Client: How can an antibody cover a site that mixes greasy helix surfaces and tryptophans with acidic side chains and glycine backbone? The target is a Myb/SANT-like domain-containing protein from the BOP clade.

Target: MAVDGGHGGGNHPLRWTSPMSGFMLRRFVELIAGGVKTEKGFKEVHLNQVAKNCSEHFGLSIIGTQVYNHLRKWRARWVKISKLWDISGSLWDDNNYVISLEEENYLGHIKDHPKDVEYLNVPLENYVQMLAIFGSGIATEGMQ

Starting Fv: VH: EVQLVESGGVLVKPGGSLKLSCAASGFTSTPVVMSWVRQTPEKRLEWVATILSLVNLKYYTDDVKGRFTVSRDNARNNLFLQMSHLRSEDTGIYYCSRYKGRFRLYFWGRGTTLTVSS VL: DIQMTQSPTSLSVSVGETVTITCRISENIKGNLAWYQQKEGKSPQLLVYAASNLKDGVPSRFSGSGSGTQYSLKINSLQSEDFGNYYCQHDYSFPYTFGGGTKVEIK

Modelled complex:
């Protein structure tokens, strides 16, 4: 169960579960399929529409700024994936969406970059949705 | 090993219709991103269409919108380009291509030649 | 559409020379540029992606550089097998577009 963001009145920030993230990303894919162009980012009306869809589906009070912030986290994941494709010794499994490293190289990389455990040698969550939403325009520069 | 083989290119009169096929082998039935690119007689390369079949997204260059439809049969690993209202400007070699990661046009087929001439 | 202006249109060069091909873009594509080589009678093949990254197996005499609206492909010490056509292409946003090509002729 997610909690809306607020100040120090005891509320927790909104927690996006895996089902919530998948649902949100699929709604953005549907906007793109309907003709929304992505090179300038999604407009406030699109963010509010997705927030409304998420709120109705999960029985929550999700607003456009929360959707925007969560989308930015998924964009950052895509940027990380793009960098990991380029590390020495990595292989890409296009059938299972896995960036793989041989065990010794994996352990060495994770020692220096412990947060990369969620991206290496595991199927990448929401890969096709991220490709559809973020796959253009991310080569050498950060987001936002 | 991934292999892409295009077929169906022939001589067609302006206004005609034609369906191009691309047979893909060496990958599973897992949905992939595939594209059509054409090369004009002047050797210019033009992106035509891209399909992300798992999420049913299709993108087209402007001058083929409404005339061309890209589609995929994942069970048979086939990519198709259904073309109608063909024009002389559509003449060229049509390649199918498959993305790999962020590399948009990583694998290329051998091409099939379409000639649109009155 | 993003316009791609590739220069020169053709080059006649000797083996061992250094070649630079330039691609100028009508707007900032943030490094989303690829280079392709097409040898006579063959389909295009990827050389460089994301402006500066060599595809595995491409000889190190090839290098890509640039940012924003201007990118270059450099071939150091050109070999006889390097003749053919070279194309830049952006993958920043749909529609994707290609440069007009550069024909590199040996001798």
């Amino acid at each position: 169960m997610a909690v809306d963001g607020g100040h120090g009145g005891g509320n927790h920030p909104l927690r996006w579960t895996s089902p919530m993230s998948g649902f949100m990303l699929r709604r953005f894919v549907e906007l793109i399929a309907g003709g929304v162009k992505t090179e300038k980012g999604f407009k406030e009306v699109h963010l509010n529409q997705v927030a409304k869809n998420c709120s109705e589906h999960f029985g929550l009070s999700i607003i456009g700024t929360q959707v925007y912030n969560h989308l930015r986290k998924w964009r950052a994941r895509w940027v990380k994936i793009s960098k990991l494709w380029d590390i020495s010794g990595s292989l890409w499994d296009d059938n299972n969406y896995v960036i793989s490293l041989e065990e010794e190289n994996y352990l060495g990389h994770i020692k220096d970059h412990p947060k990369d455990v969620e991206y290496l040698n595991v199927p990448l969550e929401n890969y096709v949705q991220m490709l559809a939403i973020f796959g253009s325009g991310i080569a050498t520069e950060g987001m936002q | 090993e991934v292999q892409l083989v295009e077929s169906g290119g022939v001589l067609v009169k302006p206004g005609g219709s034609l369906k191009l096929s691309c047979a893909a082998s060496g990958f599973t039935s897992t949905p992939v991103v595939m594209s059509w690119v054409r090369q004009t007689p002047e050797k210019r390369l033009e992106w035509v269409a891209t399909i992300l079949s798992l999420v049913n997204l299709k993108y087209y260059t402007d001058d083929v919108k409404g005339r061309f439809t890209v589609s995929r049969d994942n069970a048979r690993n086939n990519l198709f380009l259904q073309m109608s209202h063909l024009r002389s400007e559509d003449t060229g070699i049509y390649y199918c291509s498959r993305y790999k990661g962020r590399f948009r046009l990583y694998f290329w087929g051998r091409g099939t030649t379409l000639t649109v001439s009155s | 559409d993003i316009q791609m202006t590739q220069s020169p249109t053709s080059l006649s060069v000797s083996v061992g020379e250094t070649v630079t091909i330039t691609c100028r873009i009508s707007e900032n594509i943030k490094g989303n540029l690829a280079w392709y080589q097409q040898k006579e009678g063959k389909s295009p093949q990827l050389l460089v992606y994301a402006a500066s990254n060599l595809k595995d197996g491409v000889p190190s005499r090839f290098s890509g550089s640039g940012s924003g609206t201007q990118y270059s492909l450099k071939i150091n010490s050109l070999q006889s097998e390097d003749f053919g056509n070279y194309y830049c292409q952006h993958d920043y946003s749909f529609p994707y577009t290609f440069g007009g090509g550069t024909k590199v002729e040996i001798k």

Consultant: Nonpolar patches generally call for close packing, and buried polar groups need partners. All structures and outcomes here are model predictions, untested by experiment. HC and LC mark the binder's heavy and light chains, each numbered sequentially; unmarked residues are the target's.

Client: HC Y59 grazes I32, while HC R102 rests on W85 and forms a salt bridge with D86. Can I order HC Y59F/R102S without losing predicted binding?

Consultant: No, predicted binding drops. HC F59 packs against I32 and HC S102 still meets W85, but the salt bridge is gone, which may outweigh the added packing.

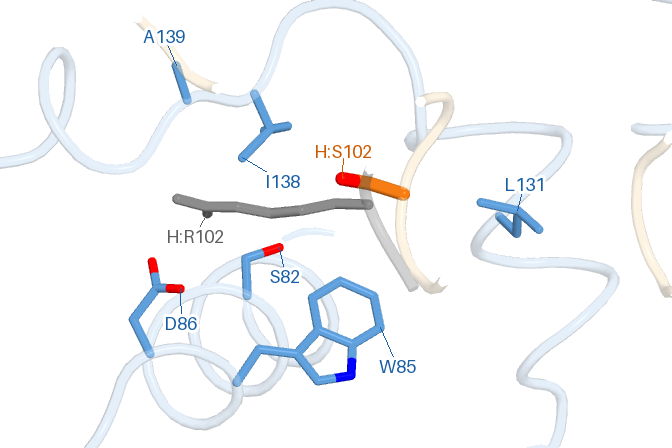
HC R102S near target S82, W85 and D86, with the old side chain gray, the new one orange and target residues blue. In every panel, a dashed line is a polar contact in that particular model; the text goes by what most predictions agree on, which may be fewer bonds.

Client: HC V55, in CDR-H2, sits against V29 and V128. Does HC V55F/R102L reduce modelled affinity?

Consultant: Yes, modelled affinity falls sharply, and no reliable pose emerges. Phenylalanine may crowd the two valines, and leucine cannot pair with D86; either could be responsible.

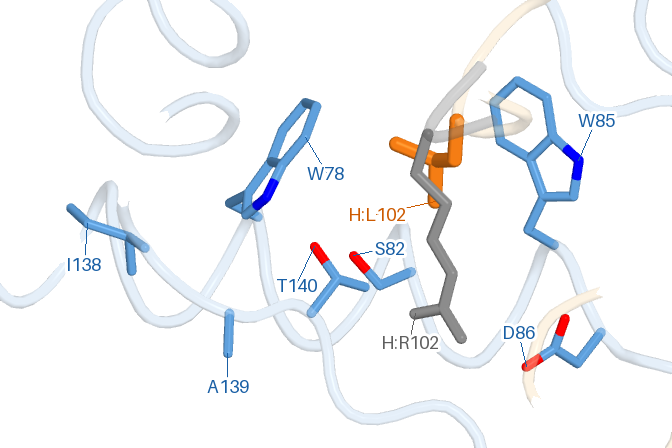
HC R102L near target W78, W85 and D86.

Client: HC T28, in CDR-H1, touches and hydrogen-bonds to N95. Does HC T28L/R102W help or hurt?

Consultant: It hurts predicted binding and leaves the pose uncertain. Both mutations remove a group with a polar partner, a plausible cost.

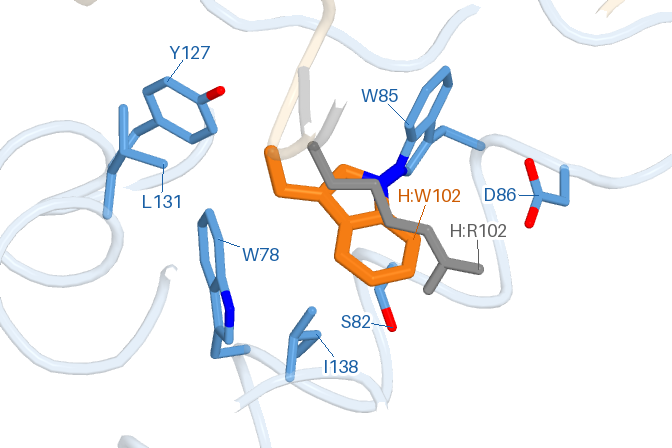
HC R102W near target W78, W85 and D86.

Client: HC L57 covers V29, I32 and A33, and LC N32 lies against G137. Does HC L57V with LC N32H enhance computed binding?

Consultant: No, computed binding is about unchanged. HC V57 keeps I32 and A33 but misses V29, and LC H32 finds no stable partner. HC L52 picks up L131, perhaps compensating. The starting design stays.

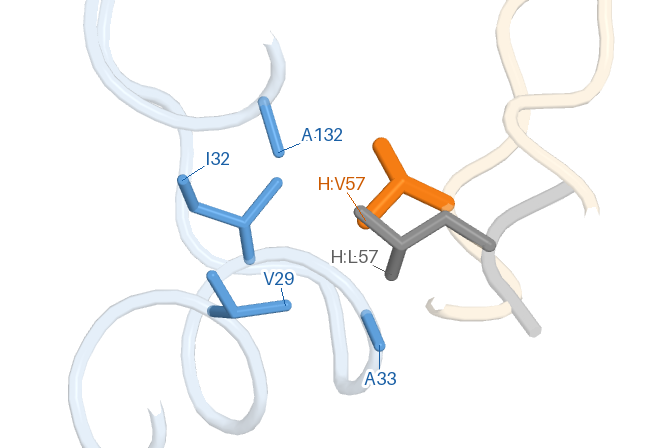
HC L57V near target V29, I32 and A33.

Client: LC D91 only brushes S136 and G137. After HC R102V with LC D91H, does predicted binding go down?

Consultant: Yes, it is predicted to go far down, with no dependable pose. Valine lacks arginine's reach and charge, though the histidine may share the blame.

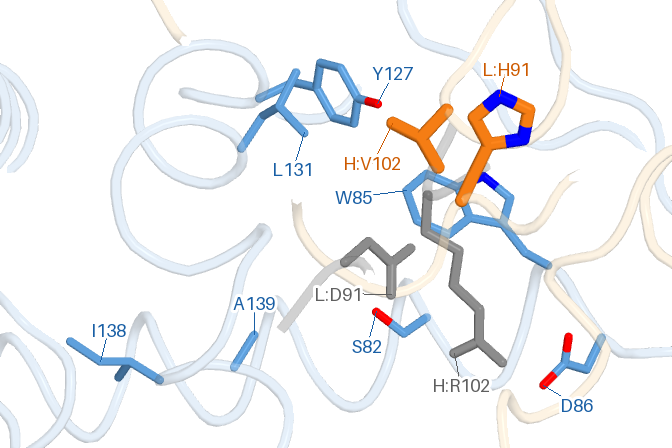
HC R102V with LC D91H, near target W85, D86 and I138.

Client: HC K100, in CDR-H3, leans on W92, and LC N32 on G137. Can I order HC K100N with LC N32Y and expect binding to hold?

Consultant: Yes, binding is expected to improve, making this the best design so far. Oddly, HC N100 only skims W92, and LC Y32 has no lasting contact. LC Y92 and LC S93 now pack against I138, while HC R104 loses its hydrogen bond to G135. The benefit may be indirect, and neither mutation can be credited alone.

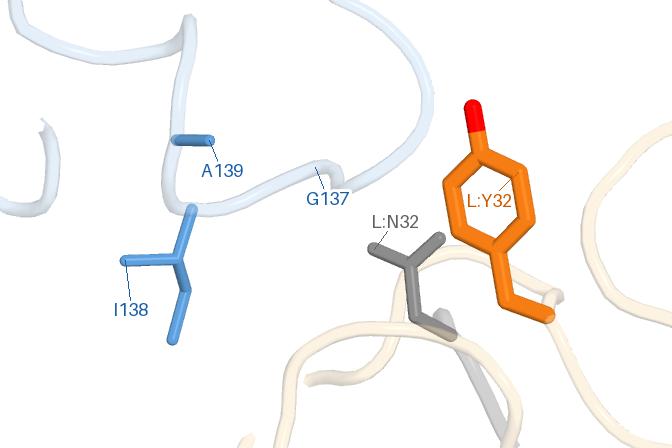
LC N32Y near target G137, I138 and A139.

Client: In that design, LC Y92 makes backbone hydrogen bonds with S136 and G137 and packs on G137 and I138; HC R102 still engages W85 and D86. Does HC R102D with LC Y92F reduce modelled affinity?

Consultant: Yes, modelled affinity decreases. HC D102 still touches W85 but brings a negative charge near D86, probably a poor match. LC F92 retains only the backbone bond to G137.

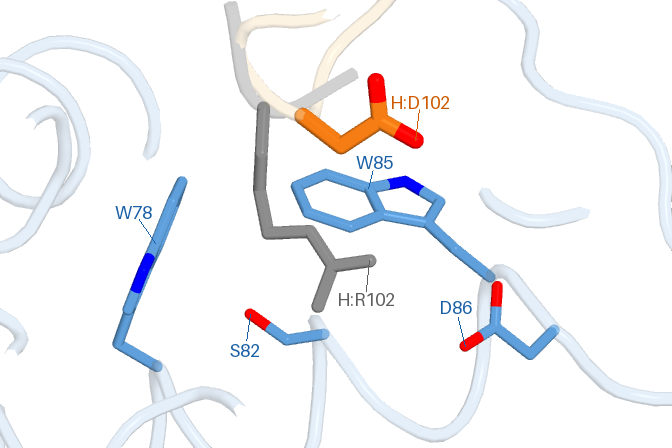
HC R102D near target S82, W85 and D86.

Client: HC L52 contacts A132, and HC V55 contacts V29 and V128. Does HC L52N/V55G help or hurt?

Consultant: It hurts badly in the prediction, and the pose is unresolved. A polar amide and a glycine presumably leave this nonpolar helical surface poorly covered.

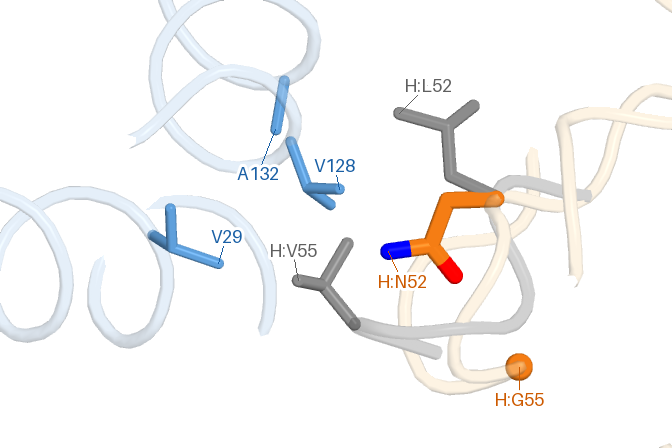
HC V55G/L52N laid onto the earlier design's pose, near target V29, V128 and A132.

Client: HC N100 skims W92, and LC Y92 lies along S136, G137 and I138. Does HC N100Y with LC Y92V enhance computed binding?

Consultant: No, computed binding is greatly reduced, with no trustworthy pose. Valine may cover that stretch poorly, or tyrosine may crowd W92.

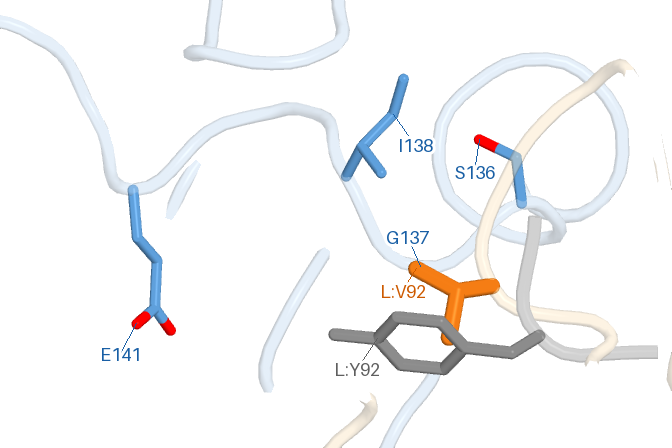
LC Y92V near target S136, G137 and I138.

Client: HC Y99 makes only glancing contact with Y127 and L131. After HC Y99N, does predicted binding go down?

Consultant: No, predicted binding goes up, and this becomes the best design so far. HC N99 holds no target contact, but HC R102 gains a hydrogen bond to the G135 backbone, while HC S29 loses one to N95. Removing the ring may let CDR-H3 settle differently.

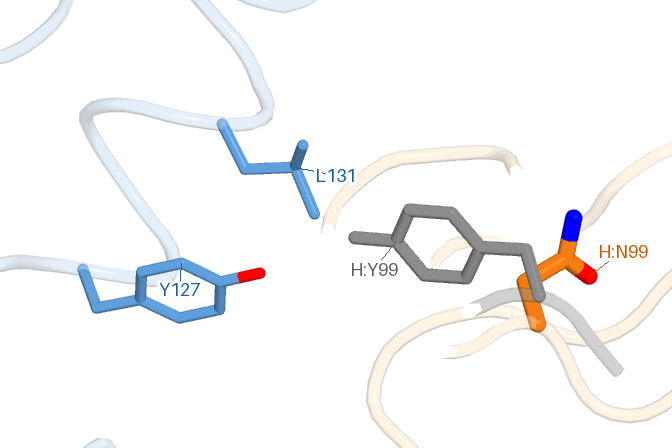
HC Y99N near target Y127 and L131.

Client: LC K30, in CDR-L1, now forms a salt bridge with E141. Can I order LC K30N without losing predicted binding?

Consultant: Yes, predicted binding holds roughly steady, although the bridge disappears and LC Y92 lets go of I138. That charge pair seems to add little, as is common when water competes. The lysine stays.

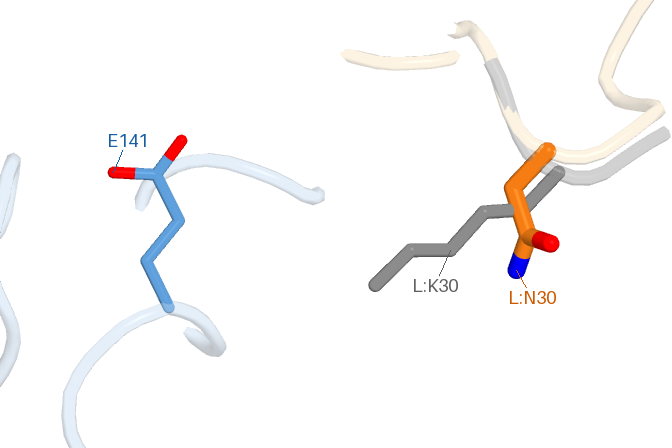
LC K30N near target E141.

Client: HC Y59 lightly touches I32 and A132, and HC G101 is just within reach of W85, W92 and Y127. Does HC Y59L/G101L reduce modelled affinity?

Consultant: Yes, modelled affinity falls steeply. HC L101 packs against both tryptophans, but HC L59 loses touch with the target, and LC N53 loses a hydrogen bond to the D86 backbone. These contacts hardly explain so large a drop.

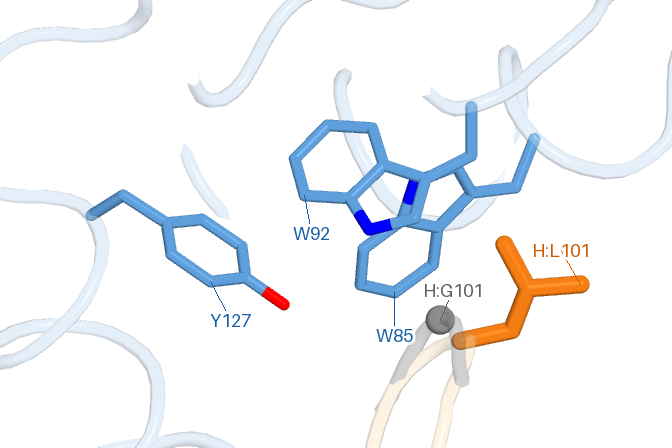
HC G101L near target W85, W92 and Y127.

Client: HC L57 rests on I32 and A33, and HC F103 on L131 and G135. Does HC L57W/F103S help or hurt?

Consultant: It hurts predicted binding severely, and no convincing pose remains. Tryptophan may be too large for its spot, while serine gives up a broad nonpolar face.

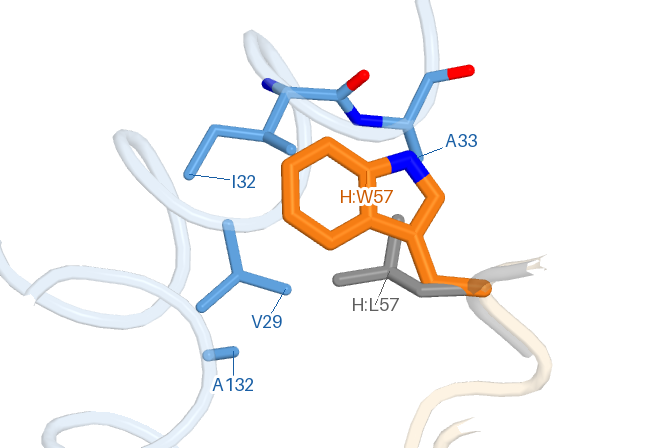
HC L57W laid onto the earlier design's pose, near target V29, I32 and A33.

Client: Starting from those same contacts at HC G101 and HC F103, does HC G101Y/F103I enhance computed binding?

Consultant: No, computed binding is much weaker. HC Y101 meets both tryptophans and makes a backbone hydrogen bond to Y127, but HC I103 scarcely reaches L131. The pose shifts, and HC R102 loses its bond to G135. The flat ring of HC F103 may matter, or tyrosine may displace the loop.

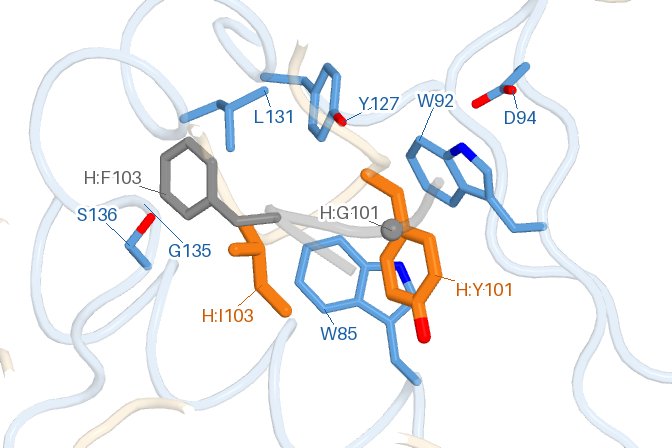
HC G101Y/F103I near target W85, W92, Y127, L131 and G135.

Client: HC G101 sits loosely by the tryptophans, and LC G31 has no regular partner. After HC G101K with LC G31N, does predicted binding go down?

Consultant: No, predicted binding rises, giving the best design so far. HC K101 packs on W85 and W92, while LC N31 remains unengaged. HC R102 gains hydrogen bonds to S82 and T140, though HC R104 and LC N53 lose bonds to D86. Leucine and tyrosine also reach the tryptophans, so packing alone is no explanation. Lysine's flexibility and charge may suit the rings, but each of these substitutions comes with a second mutation.

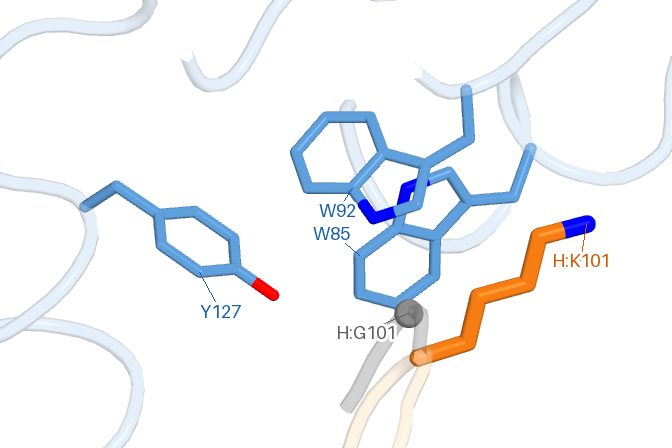
HC G101K near target W85, W92 and Y127.

Client: LC D91 now shares a backbone-to-backbone hydrogen bond with G137. Can I order LC D91E and expect binding to hold?

Consultant: Yes, binding is expected to stay about level. The bond persists, probably because it does not involve the side chain. The aspartate stays.

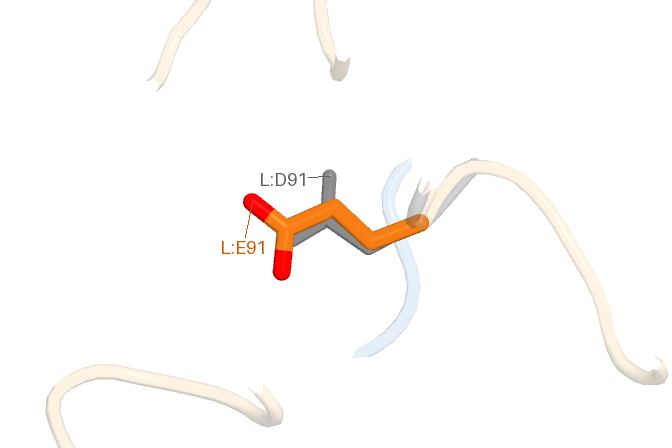
LC D91E, with no target residue close enough to be drawn.

Client: HC L57 still covers I32 and A33, and framework residue LC Y49 packs against and hydrogen-bonds to D86. Does HC L57V with LC Y49L reduce modelled affinity?

Consultant: Yes, modelled affinity decreases. HC V57 keeps both contacts, but LC L49 loses D86, and HC R102 loses S82 and T140. Since HC L57V appears earlier in a neutral pair, losing the tyrosine is the likelier cause.

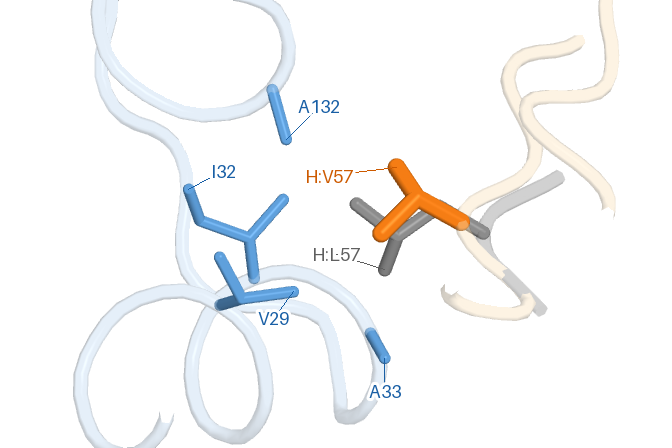
HC L57V near target V29, I32 and A33.

Client: Which design is best overall?

Consultant: The one carrying HC Y99N/K100N/G101K and LC G31N/N32Y, predicted to bind far better than the start, with a confidently modelled interface.

Final Fv: VH: EVQLVESGGVLVKPGGSLKLSCAASGFTSTPVVMSWVRQTPEKRLEWVATILSLVNLKYYTDDVKGRFTVSRDNARNNLFLQMSHLRSEDTGIYYCSRNNKRFRLYFWGRGTTLTVSS VL: DIQMTQSPTSLSVSVGETVTITCRISENIKNYLAWYQQKEGKSPQLLVYAASNLKDGVPSRFSGSGSGTQYSLKINSLQSEDFGNYYCQHDYSFPYTFGGGTKVEIK

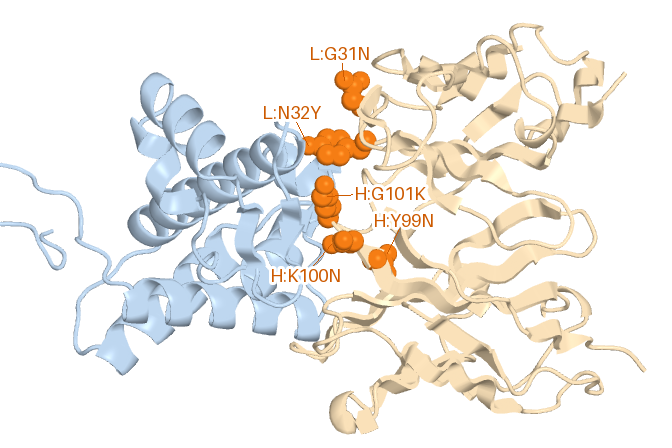
The whole final complex, with the target pale blue, the binder pale orange and side chains differing from the start as orange spheres.

Client: What does this target want from a binder?

Consultant: The predictions favor medium-sized aliphatic side chains at HC 52, 55 and 57, over V29, I32, A33, V128 and A132. In CDR-H3, they favor asparagines at HC 99 and 100, lysine at HC 101 against W85 and W92, and phenylalanine at HC 103 over L131 and G135. Every design replacing HC R102 fares worse; in the final model it hydrogen-bonds to S82, G135 and T140, without the original D86 salt bridge.

Tyrosines are favored at LC 49 for D86, LC 92 for G137 and I138, and LC 32, which ends up bonded to E141. LC 30 and LC 91 tolerate the single mutations tried.

The predictions argue against bulky rings at HC 55 and 57, stripping the nonpolar cover from CDR-H2, and putting an acid near D86. Most of this evidence comes from paired mutations, so individual preferences remain inferences.